Engineer: The target is a single-stranded DNA-binding protein from Acetobacter. The site mixes exposed aromatic rings and prolines with charged side chains, largely on strands and loops. How does a helical minibinder of 93 residues suit such a mixed surface?

Target sequence: MPSVHVLTGHIGKNPEVHTFESGKQKASFSVAVNAGYMKDGEWQDETDWHDVVTFSPELIEKLTANPVKGRLVQVTGPLKPRKYTKQGESSPRTSWETIAFSRASVVFLGGKNTENDGGDNAG

Starting binder: NLTPDQAATHAHHAWMANRGEPKRQQVIGLRDWARSAAANAGDPNLARFSQLLARALDKLDLDKVQALSDNDFDYLMLMILFDVHDELARELQ

Predicted complex (target, then binder):
């Protein structure tokens, strides 16, 4: 059953861009989502990493116009499974990618945790 | 009305519902879904998205599609969804 994810976190690295023979492009990046919790009165740091993929030219332009590493973002889109077998392993693994369809699928937030100019918001 | 992102998400969901079928059948299933949604959806943006999607899928040569690797098939389907998404977004500007 398909799902739509909304995730908030920090972009790990500047996006990787691949150009196909047709000239169309794919961009991919990862988002670090805070998954910390309280255990026995002590805060436990934990980070969940989420892969994001887009084929939107407008979103790719937005993601590559300036460095975005470390920017706080909200990403919205459906999940797609991708299976692969790592060298040296006998069983396939599944990774999940969030598909970001448009420029609006990735919203830069005013990030307290970044050194950037305060985000790519409309304000 | 649904946004183009939401319309594309519905179509992505419809594609995934047939994920275990042969590639040819995944295309046919999505096309049949799109034709039905174009005729019957209460939301005009979903109806228009679905009309554009059905037209795009009608252009595919299903024998060539069936011969694609799994990765090439997935990228073809995603690029079609993105192209239709972008066309709808342009119409709504």
């Amino acid at each position: 059953m398909p799902s739509v994810h909304v995730l908030t976190g920090h972009i790990g690295k500047n996006p990787e861009v691949h150009t196909f023979e047709s000239g169309k492009q794919k961009a991919s990046f990862s988002v670090a989502v805070n998954a910390g919790y309280m255990k026995d009165g002590e805060w436990q740091d934990e980070t969940d990493w989420h892969d994001v993929v887009t084929f939107s030219p407008e979103l790719i332009e937005k993601l590559t116009a300036n460095p975005v590493k470390g920017r706080l973002v909200q990403v919205t889109g459906p999940l797609k499974p991708r299976k692969y077998t790592k060298q040296g392993e006998s069983s396939p693994r599944t990774s999940w990618e969030t598909i970001a369809f448009s420029r609006a699928s990735v919203v830069f937030l005013g990030g307290k945790n970044t050194e950037n100019d305060g985000g790519d918001n409309a304000g | 009305n649904l946004t183009p992102d939401q319309a594309a998400t519905h179509a992505h969901h419809a594609w995934m519902a047939n994920r275990g079928e042969p590639k040819r059948q995944q295309v046919i299933g999505l096309r049949d879904w799109a034709r039905s949604a174009a005729a019957n959806a209460g939301d005009p943006n979903l109806a228009r998205f679905s009309q554009l999607l059905a037209r795009a899928l009608d252009k595919l040569d299903l024998d060539k599609v069936q011969a694609l690797s799994d990765n090439d098939f997935d990228y073809l389907m995603l690029m079609i969804l993105f192209d239709v998404h972008d066309e709808l977004a342009r119409e709504l500007q």

Analyst: It meets the site mainly with helices 1 and 5. All structures and binding effects here are computed, not measured. Each variant is compared with the parent sequence, meaning the best design so far.

Engineer: Take D5N. In helix 1, the binder's Asp5 hydrogen-bonds to the target's Ser102 and Ser105.

Analyst: The mutation is predicted to weaken binding, and the complex has no reliable arrangement. Asparagine is similar in size, but its neutral amide may accept hydrogen bonds from serine less well than a carboxylate does.

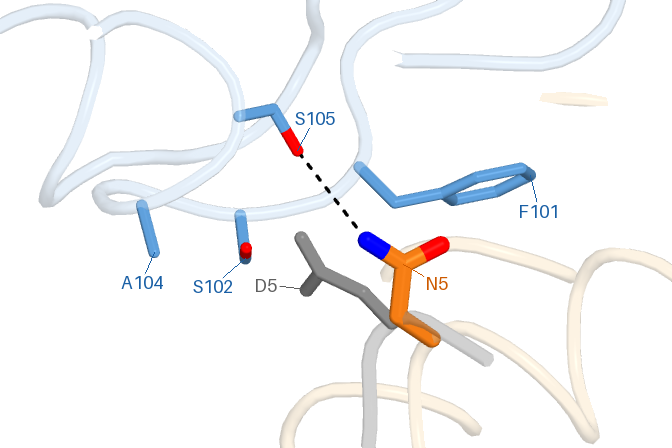
D5N near the target's Ser102 and Ser105, with the old side chain gray, the new one orange and target residues blue. The close-ups each come from a single predicted structure, whose polar contacts are dashed; the text goes by what most predictions agree on, which may be fewer bonds.

Engineer: What about F82V in helix 5? Phe82 nestles among the target's Thr54, Phe55, Ser56, Ile99, Ala100 and Phe101.

Analyst: It ranks worse, with the binder's placement uncertain. Valine is probably too small to fill the space the ring occupies.

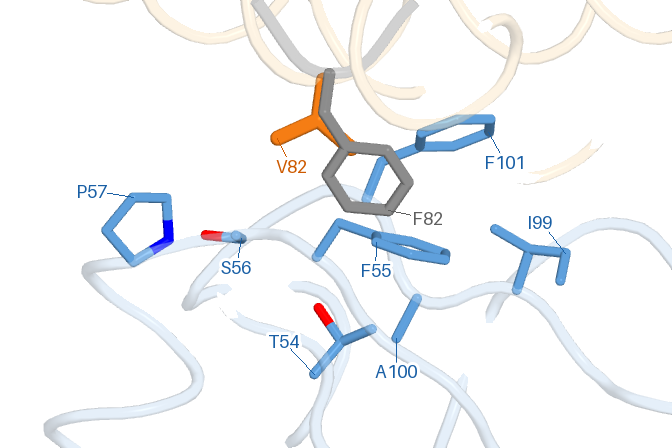
F82V among the target's Phe55, Ile99 and Phe101.

Engineer: One turn earlier, Leu78 touches the target's Phe55, Lys80 and Ile99. How does L78E fare?

Analyst: It ranks about level, so leucine stays. Glu78 loses Ile99 but keeps the other contacts and forms a salt bridge with Lys80. The binder's His10 and Met16 also reach the target's Pro2 and Pro81, respectively. These gains may offset the lost hydrophobic contact.

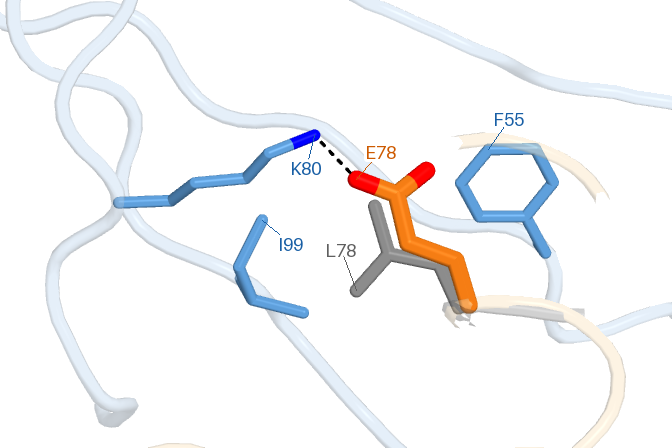
L78E with the target's Phe55, Lys80 and Ile99.

Engineer: And L78F, putting a ring in place of that same leucine?

Analyst: Predicted binding weakens greatly, and no dependable binding geometry emerges. A rigid ring may be too bulky for a space that accepts leucine or flexible glutamate.

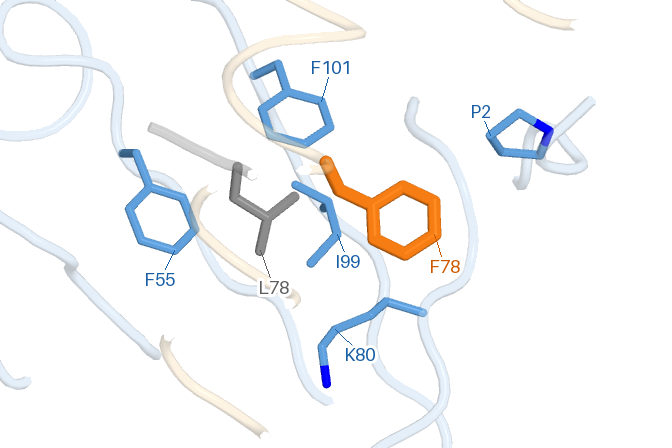
L78F near the target's Phe55, Lys80 and Ile99.

Engineer: Back in helix 1, Ala8 lies against the target's Phe101. What does A8Q do?

Analyst: It is predicted to diminish binding. The modelled complex is too uncertain to show new contacts, but a long polar side chain plausibly crowds a spot where a methyl group fits.

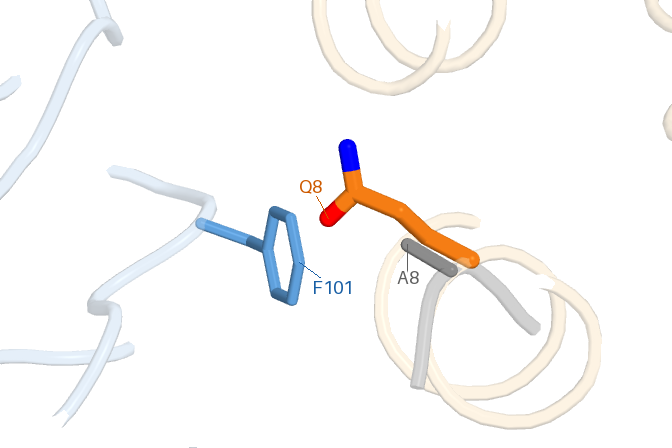
A8Q beside the target's Phe101.

Engineer: Asn71, in helix 5, has no consistent contact with the target. What happens with N71D?

Analyst: This variant ranks far better and becomes the parent sequence. Asp71 forms a salt bridge with the target's Arg82, and the binder's Met16 settles against the target's Lys80. The likely benefit is a new charge pair with almost no change in side-chain size.

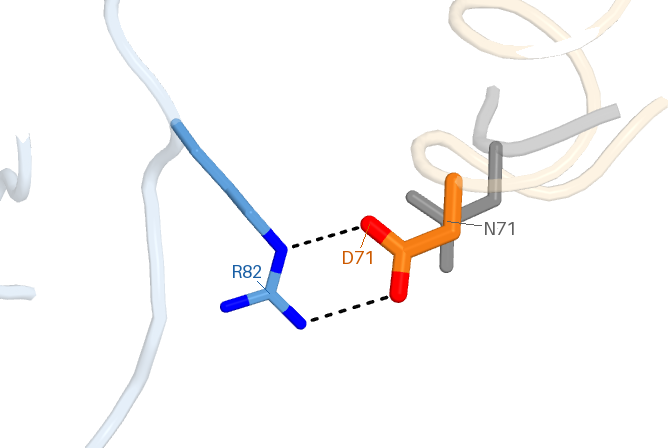
N71D beside the target's Arg82.

Engineer: In this parent sequence, Tyr75 rests on the target's Phe20 and Phe55. How about Y75L?

Analyst: Predicted binding is essentially unchanged, and tyrosine stays. Leucine touches the same rings, which suggests this contact does not need an aromatic partner.

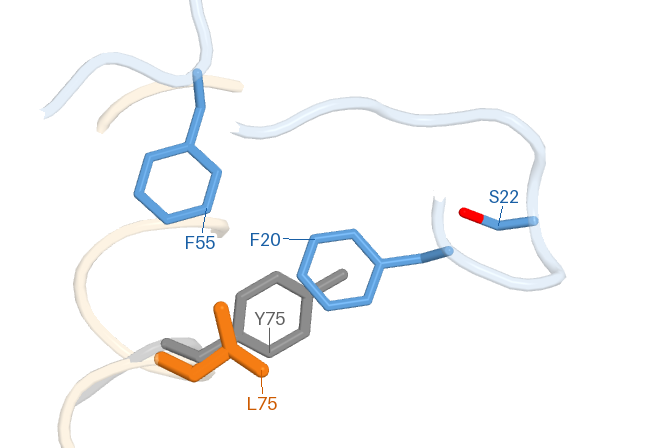
Y75L with the target's Phe20 and Phe55.

Engineer: Then F82L, where the binder's ring sits amid the target's Phe55, Ile99, Phe101 and their neighbors?

Analyst: It ranks far worse and leaves the docking unresolved. Along with the valine result, this suggests that hydrophobicity alone is insufficient and that the ring's size and flat shape matter.

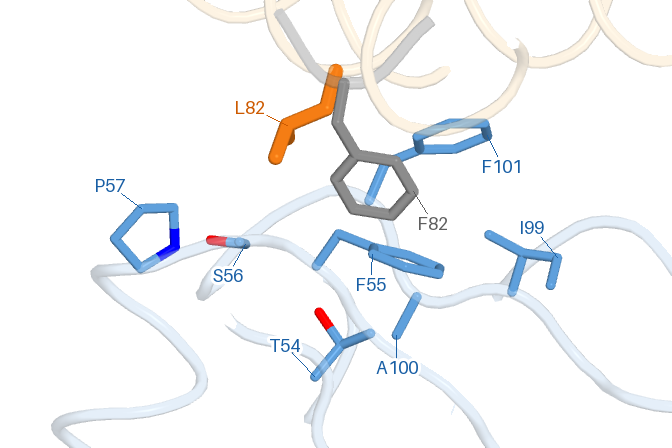
F82L among the target's Phe55, Ile99 and Phe101.

Engineer: His12, in helix 1, touches the target's Pro78 and Lys80. What comes of H12N?

Analyst: The mutation is predicted to strengthen binding and joins N71D in the parent sequence. Asn12 gives up Lys80, keeps Pro78 and hydrogen-bonds to the backbone of the target's Leu79. The binder's Arg19 also gains contact with the target's Pro81. The compact amide probably suits the backbone of that strand better than histidine's ring does.

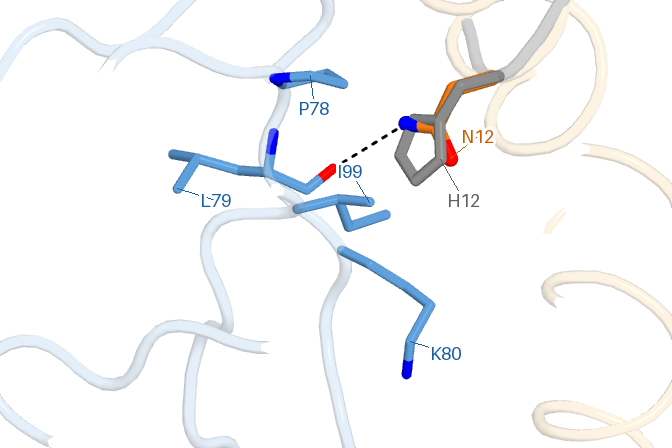
H12N near the target's Pro78, Leu79 and Lys80.

Engineer: With Asn12 present, Tyr75 still contacts the target's Phe20 and Phe55. How does Y75L compare on this background?

Analyst: Again it ranks about the same and is not kept. Leucine preserves those contacts, so the two side chains seem to do much the same job.

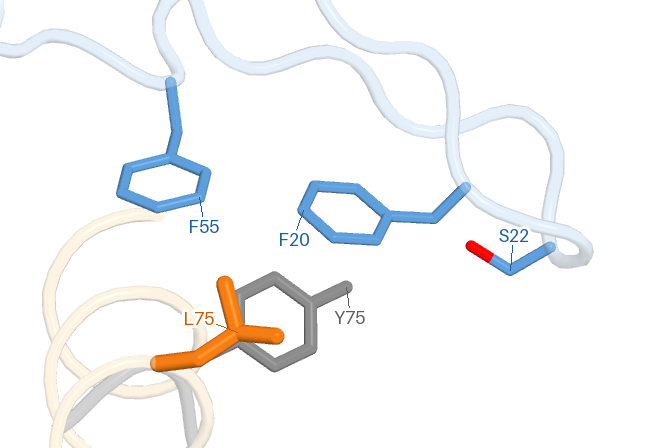
Y75L on the Asn12 background, with the target's Phe20 and Phe55.

Engineer: The adjacent Asp74 forms a salt bridge with the target's Lys80. What about D74L?

Analyst: A large weakening of binding is predicted, with no trustworthy model of the complex. Leucine cannot pair with the lysine's charge, which is the likely cost.

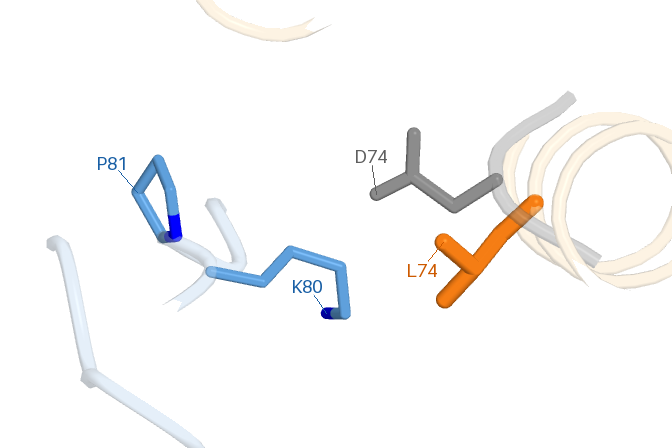
D74L near the target's Lys80 and Pro81.

Engineer: F82R puts a long, charged side chain where Phe82 meets the target's Phe55, Ile99 and Phe101. What is the result?

Analyst: It ranks far worse, and the binder finds no clear seat. Arginine has a flat end, but it would probably bury a charge in largely nonpolar surroundings. Neither it nor the aliphatic residues stand in for the ring.

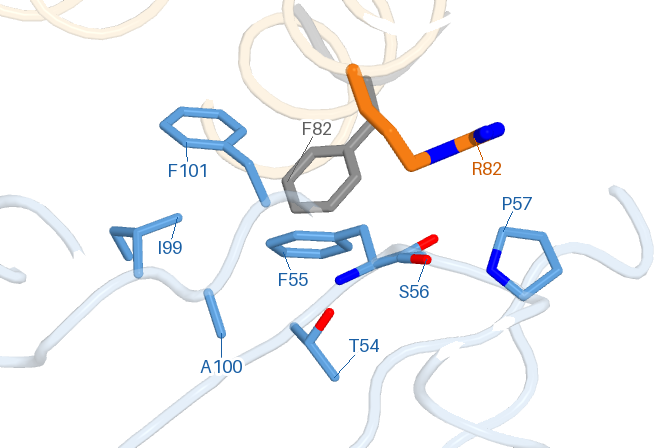
F82R among the target's Phe55, Ile99 and Phe101.

Engineer: L78V shortens the leucine that touches the target's Phe55, Lys80 and Ile99. How does that go?

Analyst: It is predicted to diminish binding sharply. Val78 keeps Phe55 and Lys80 but loses Ile99, as glutamate does, apparently without a salt bridge to compensate. Valine also favors helices less. The binder's Asp86 is no longer close to the target's like-charged Glu58, but any relief seems insufficient.

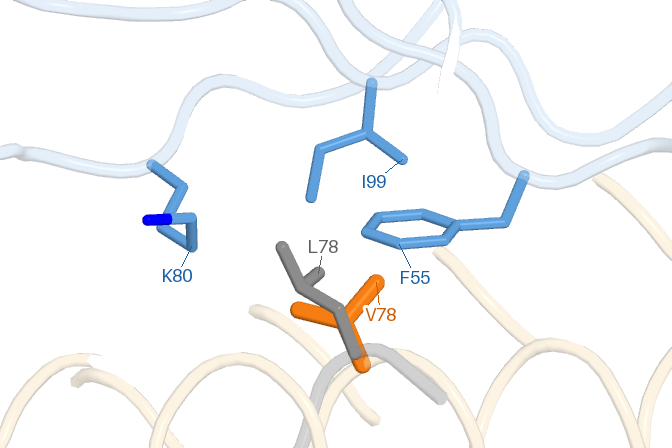
L78V with the target's Phe55, Lys80 and Ile99.

Engineer: What about Y75D, putting an acid where tyrosine lies on the target's Phe20 and Phe55?

Analyst: This is predicted to boost binding greatly, and it enters the parent sequence alongside Asp71 and Asn12. Asp75 still touches those rings and adds a salt bridge with the target's Lys26. Since leucine keeps the ring contacts without improving the rank, the charge pair is the likely source of the gain.

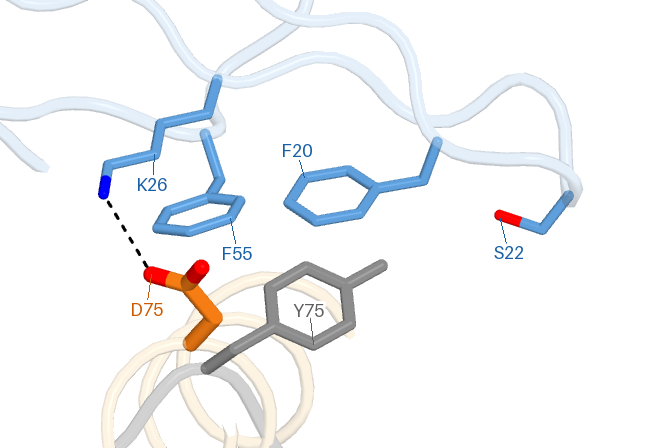
Y75D with the target's Phe20, Lys26 and Phe55.

Engineer: Farther along helix 5, Asp83 has a salt bridge to the target's Lys24. Does D83E change anything?

Analyst: The ranking hardly moves, so aspartate remains. Glu83 keeps the bridge and also lies against Lys24. A flexible lysine can presumably accommodate either length of acid.

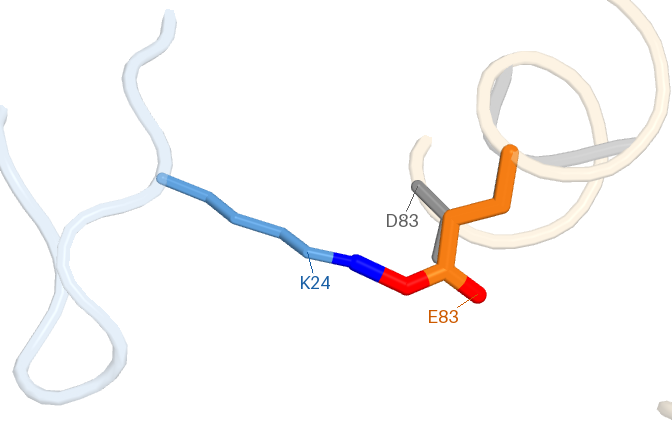
D83E beside the target's Lys24.

Engineer: Asp75 now touches the target's Phe20 and Phe55 and pairs with Lys26. What does D75Q do?

Analyst: Predicted binding weakens. Gln75 retains the ring contacts but lacks the salt bridge, supporting the inference that this position benefits from negative charge more than from polarity alone.

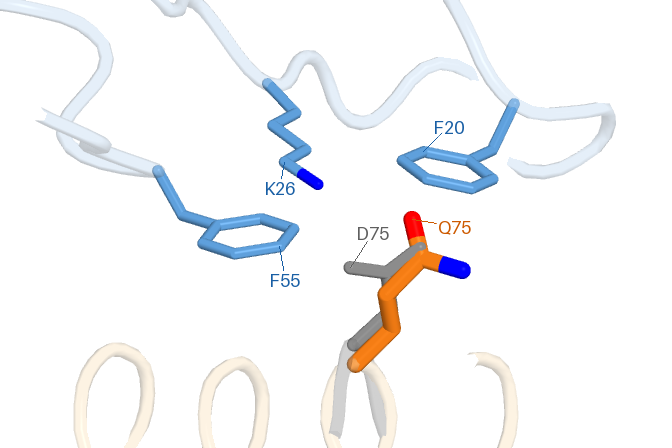
D75Q with the target's Phe20, Lys26 and Phe55.

Engineer: And D74T? The aspartate both leans on the target's Lys80 and pairs with its charge.

Analyst: The variant ranks worse. Thr74 touches the target's Arg82 instead. The binder's Asn12 and Arg19 lose their backbone hydrogen bonds to the target's Leu79 and Pro81, respectively, and Arg19 is no longer near Lys80. With the leucine result, this suggests the acid anchors Lys80, and it may steady neighboring contacts too.

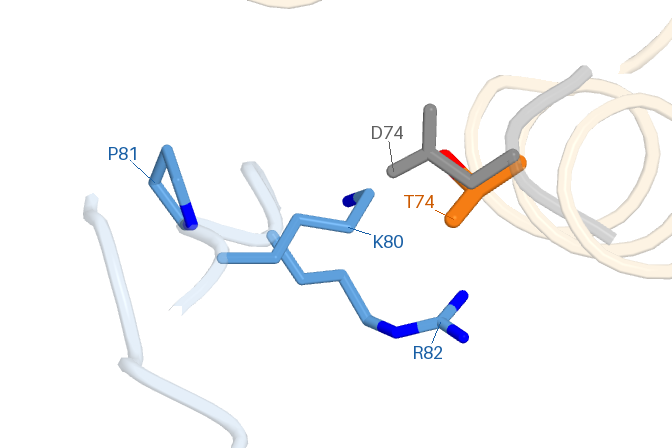
D74T near the target's Lys80, Pro81 and Arg82.

Engineer: Thr9, in helix 1, contacts the target's Pro2 and Pro78. How does T9P fare?

Analyst: It ranks much the same, and threonine stays. Pro9 keeps those contacts and adds the target's Val4, while the binder's Asp75 gains a salt bridge to the target's Arg82. The contacts do not explain the lack of gain, though proline may strain the helix.

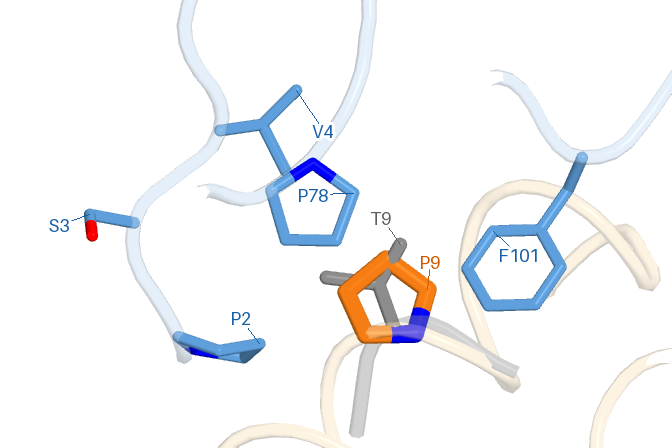
T9P with the target's Pro2, Val4 and Pro78.

Engineer: The binder's Arg19, in a loop, touches the target's Pro81 and hydrogen-bonds to its backbone, with the positive Lys80 close by. What about R19G?

Analyst: Little change in binding is predicted, so arginine is retained. Gly19 makes no lasting contact, while the binder's Asp74 and Asp75 gain salt bridges to the target's Arg82. Those pairs and the removal of repulsion may balance the lost Pro81 interactions.

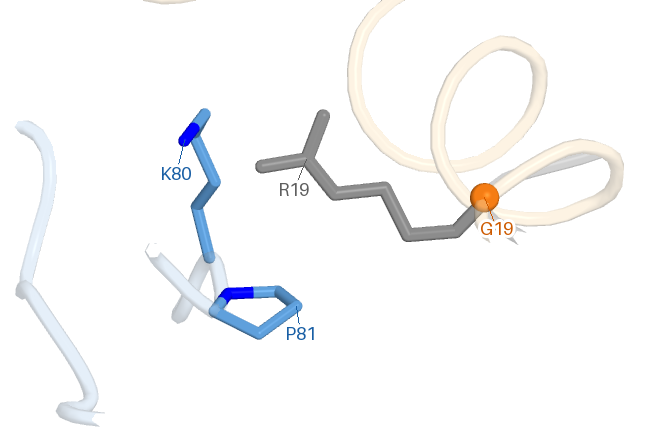
R19G near the target's Lys80 and Pro81.

Engineer: Which design comes out best overall?

Analyst: The one carrying H12N, N71D and Y75D. It ranks far better than the start, and its interface is predicted with confidence.

Final binder: NLTPDQAATHANHAWMANRGEPKRQQVIGLRDWARSAAANAGDPNLARFSQLLARALDKLDLDKVQALSDDDFDDLMLMILFDVHDELARELQ

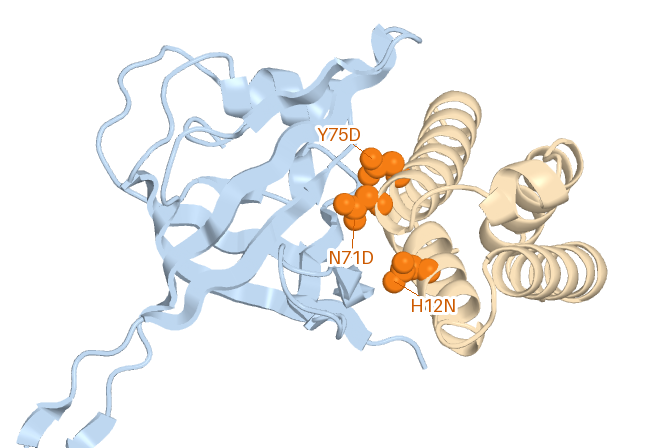
The final complex, with the target pale blue, the binder pale orange and side chains that differ from the start as orange spheres.

Engineer: So what does this target want from a binder?

Analyst: The predictions favor a closely fitted hydrophobic center bordered by acids. In the center, the binder's Phe82 sits among the target's Phe55, Ile99 and Phe101, with the binder's Leu78 alongside. At the border, the binder's Asp71, Asp74 and Asp75 pair with the target's Arg82, Lys80 and Lys26, respectively, and either acid at binder position 83 suits the target's Lys24.

On helix 1, they favor Asp5 by the target's Ser102, a small Ala8 against its Phe101, and Asn12 reaching its Leu79 backbone. Binder positions 9 and 19 tolerate the replacements tried.

The predictions argue against aliphatic or positive replacements for the binder's Phe82, a ring or a short branched side chain at 78, a long polar one at 8, and removing the negative charge at 5, 74 or 75.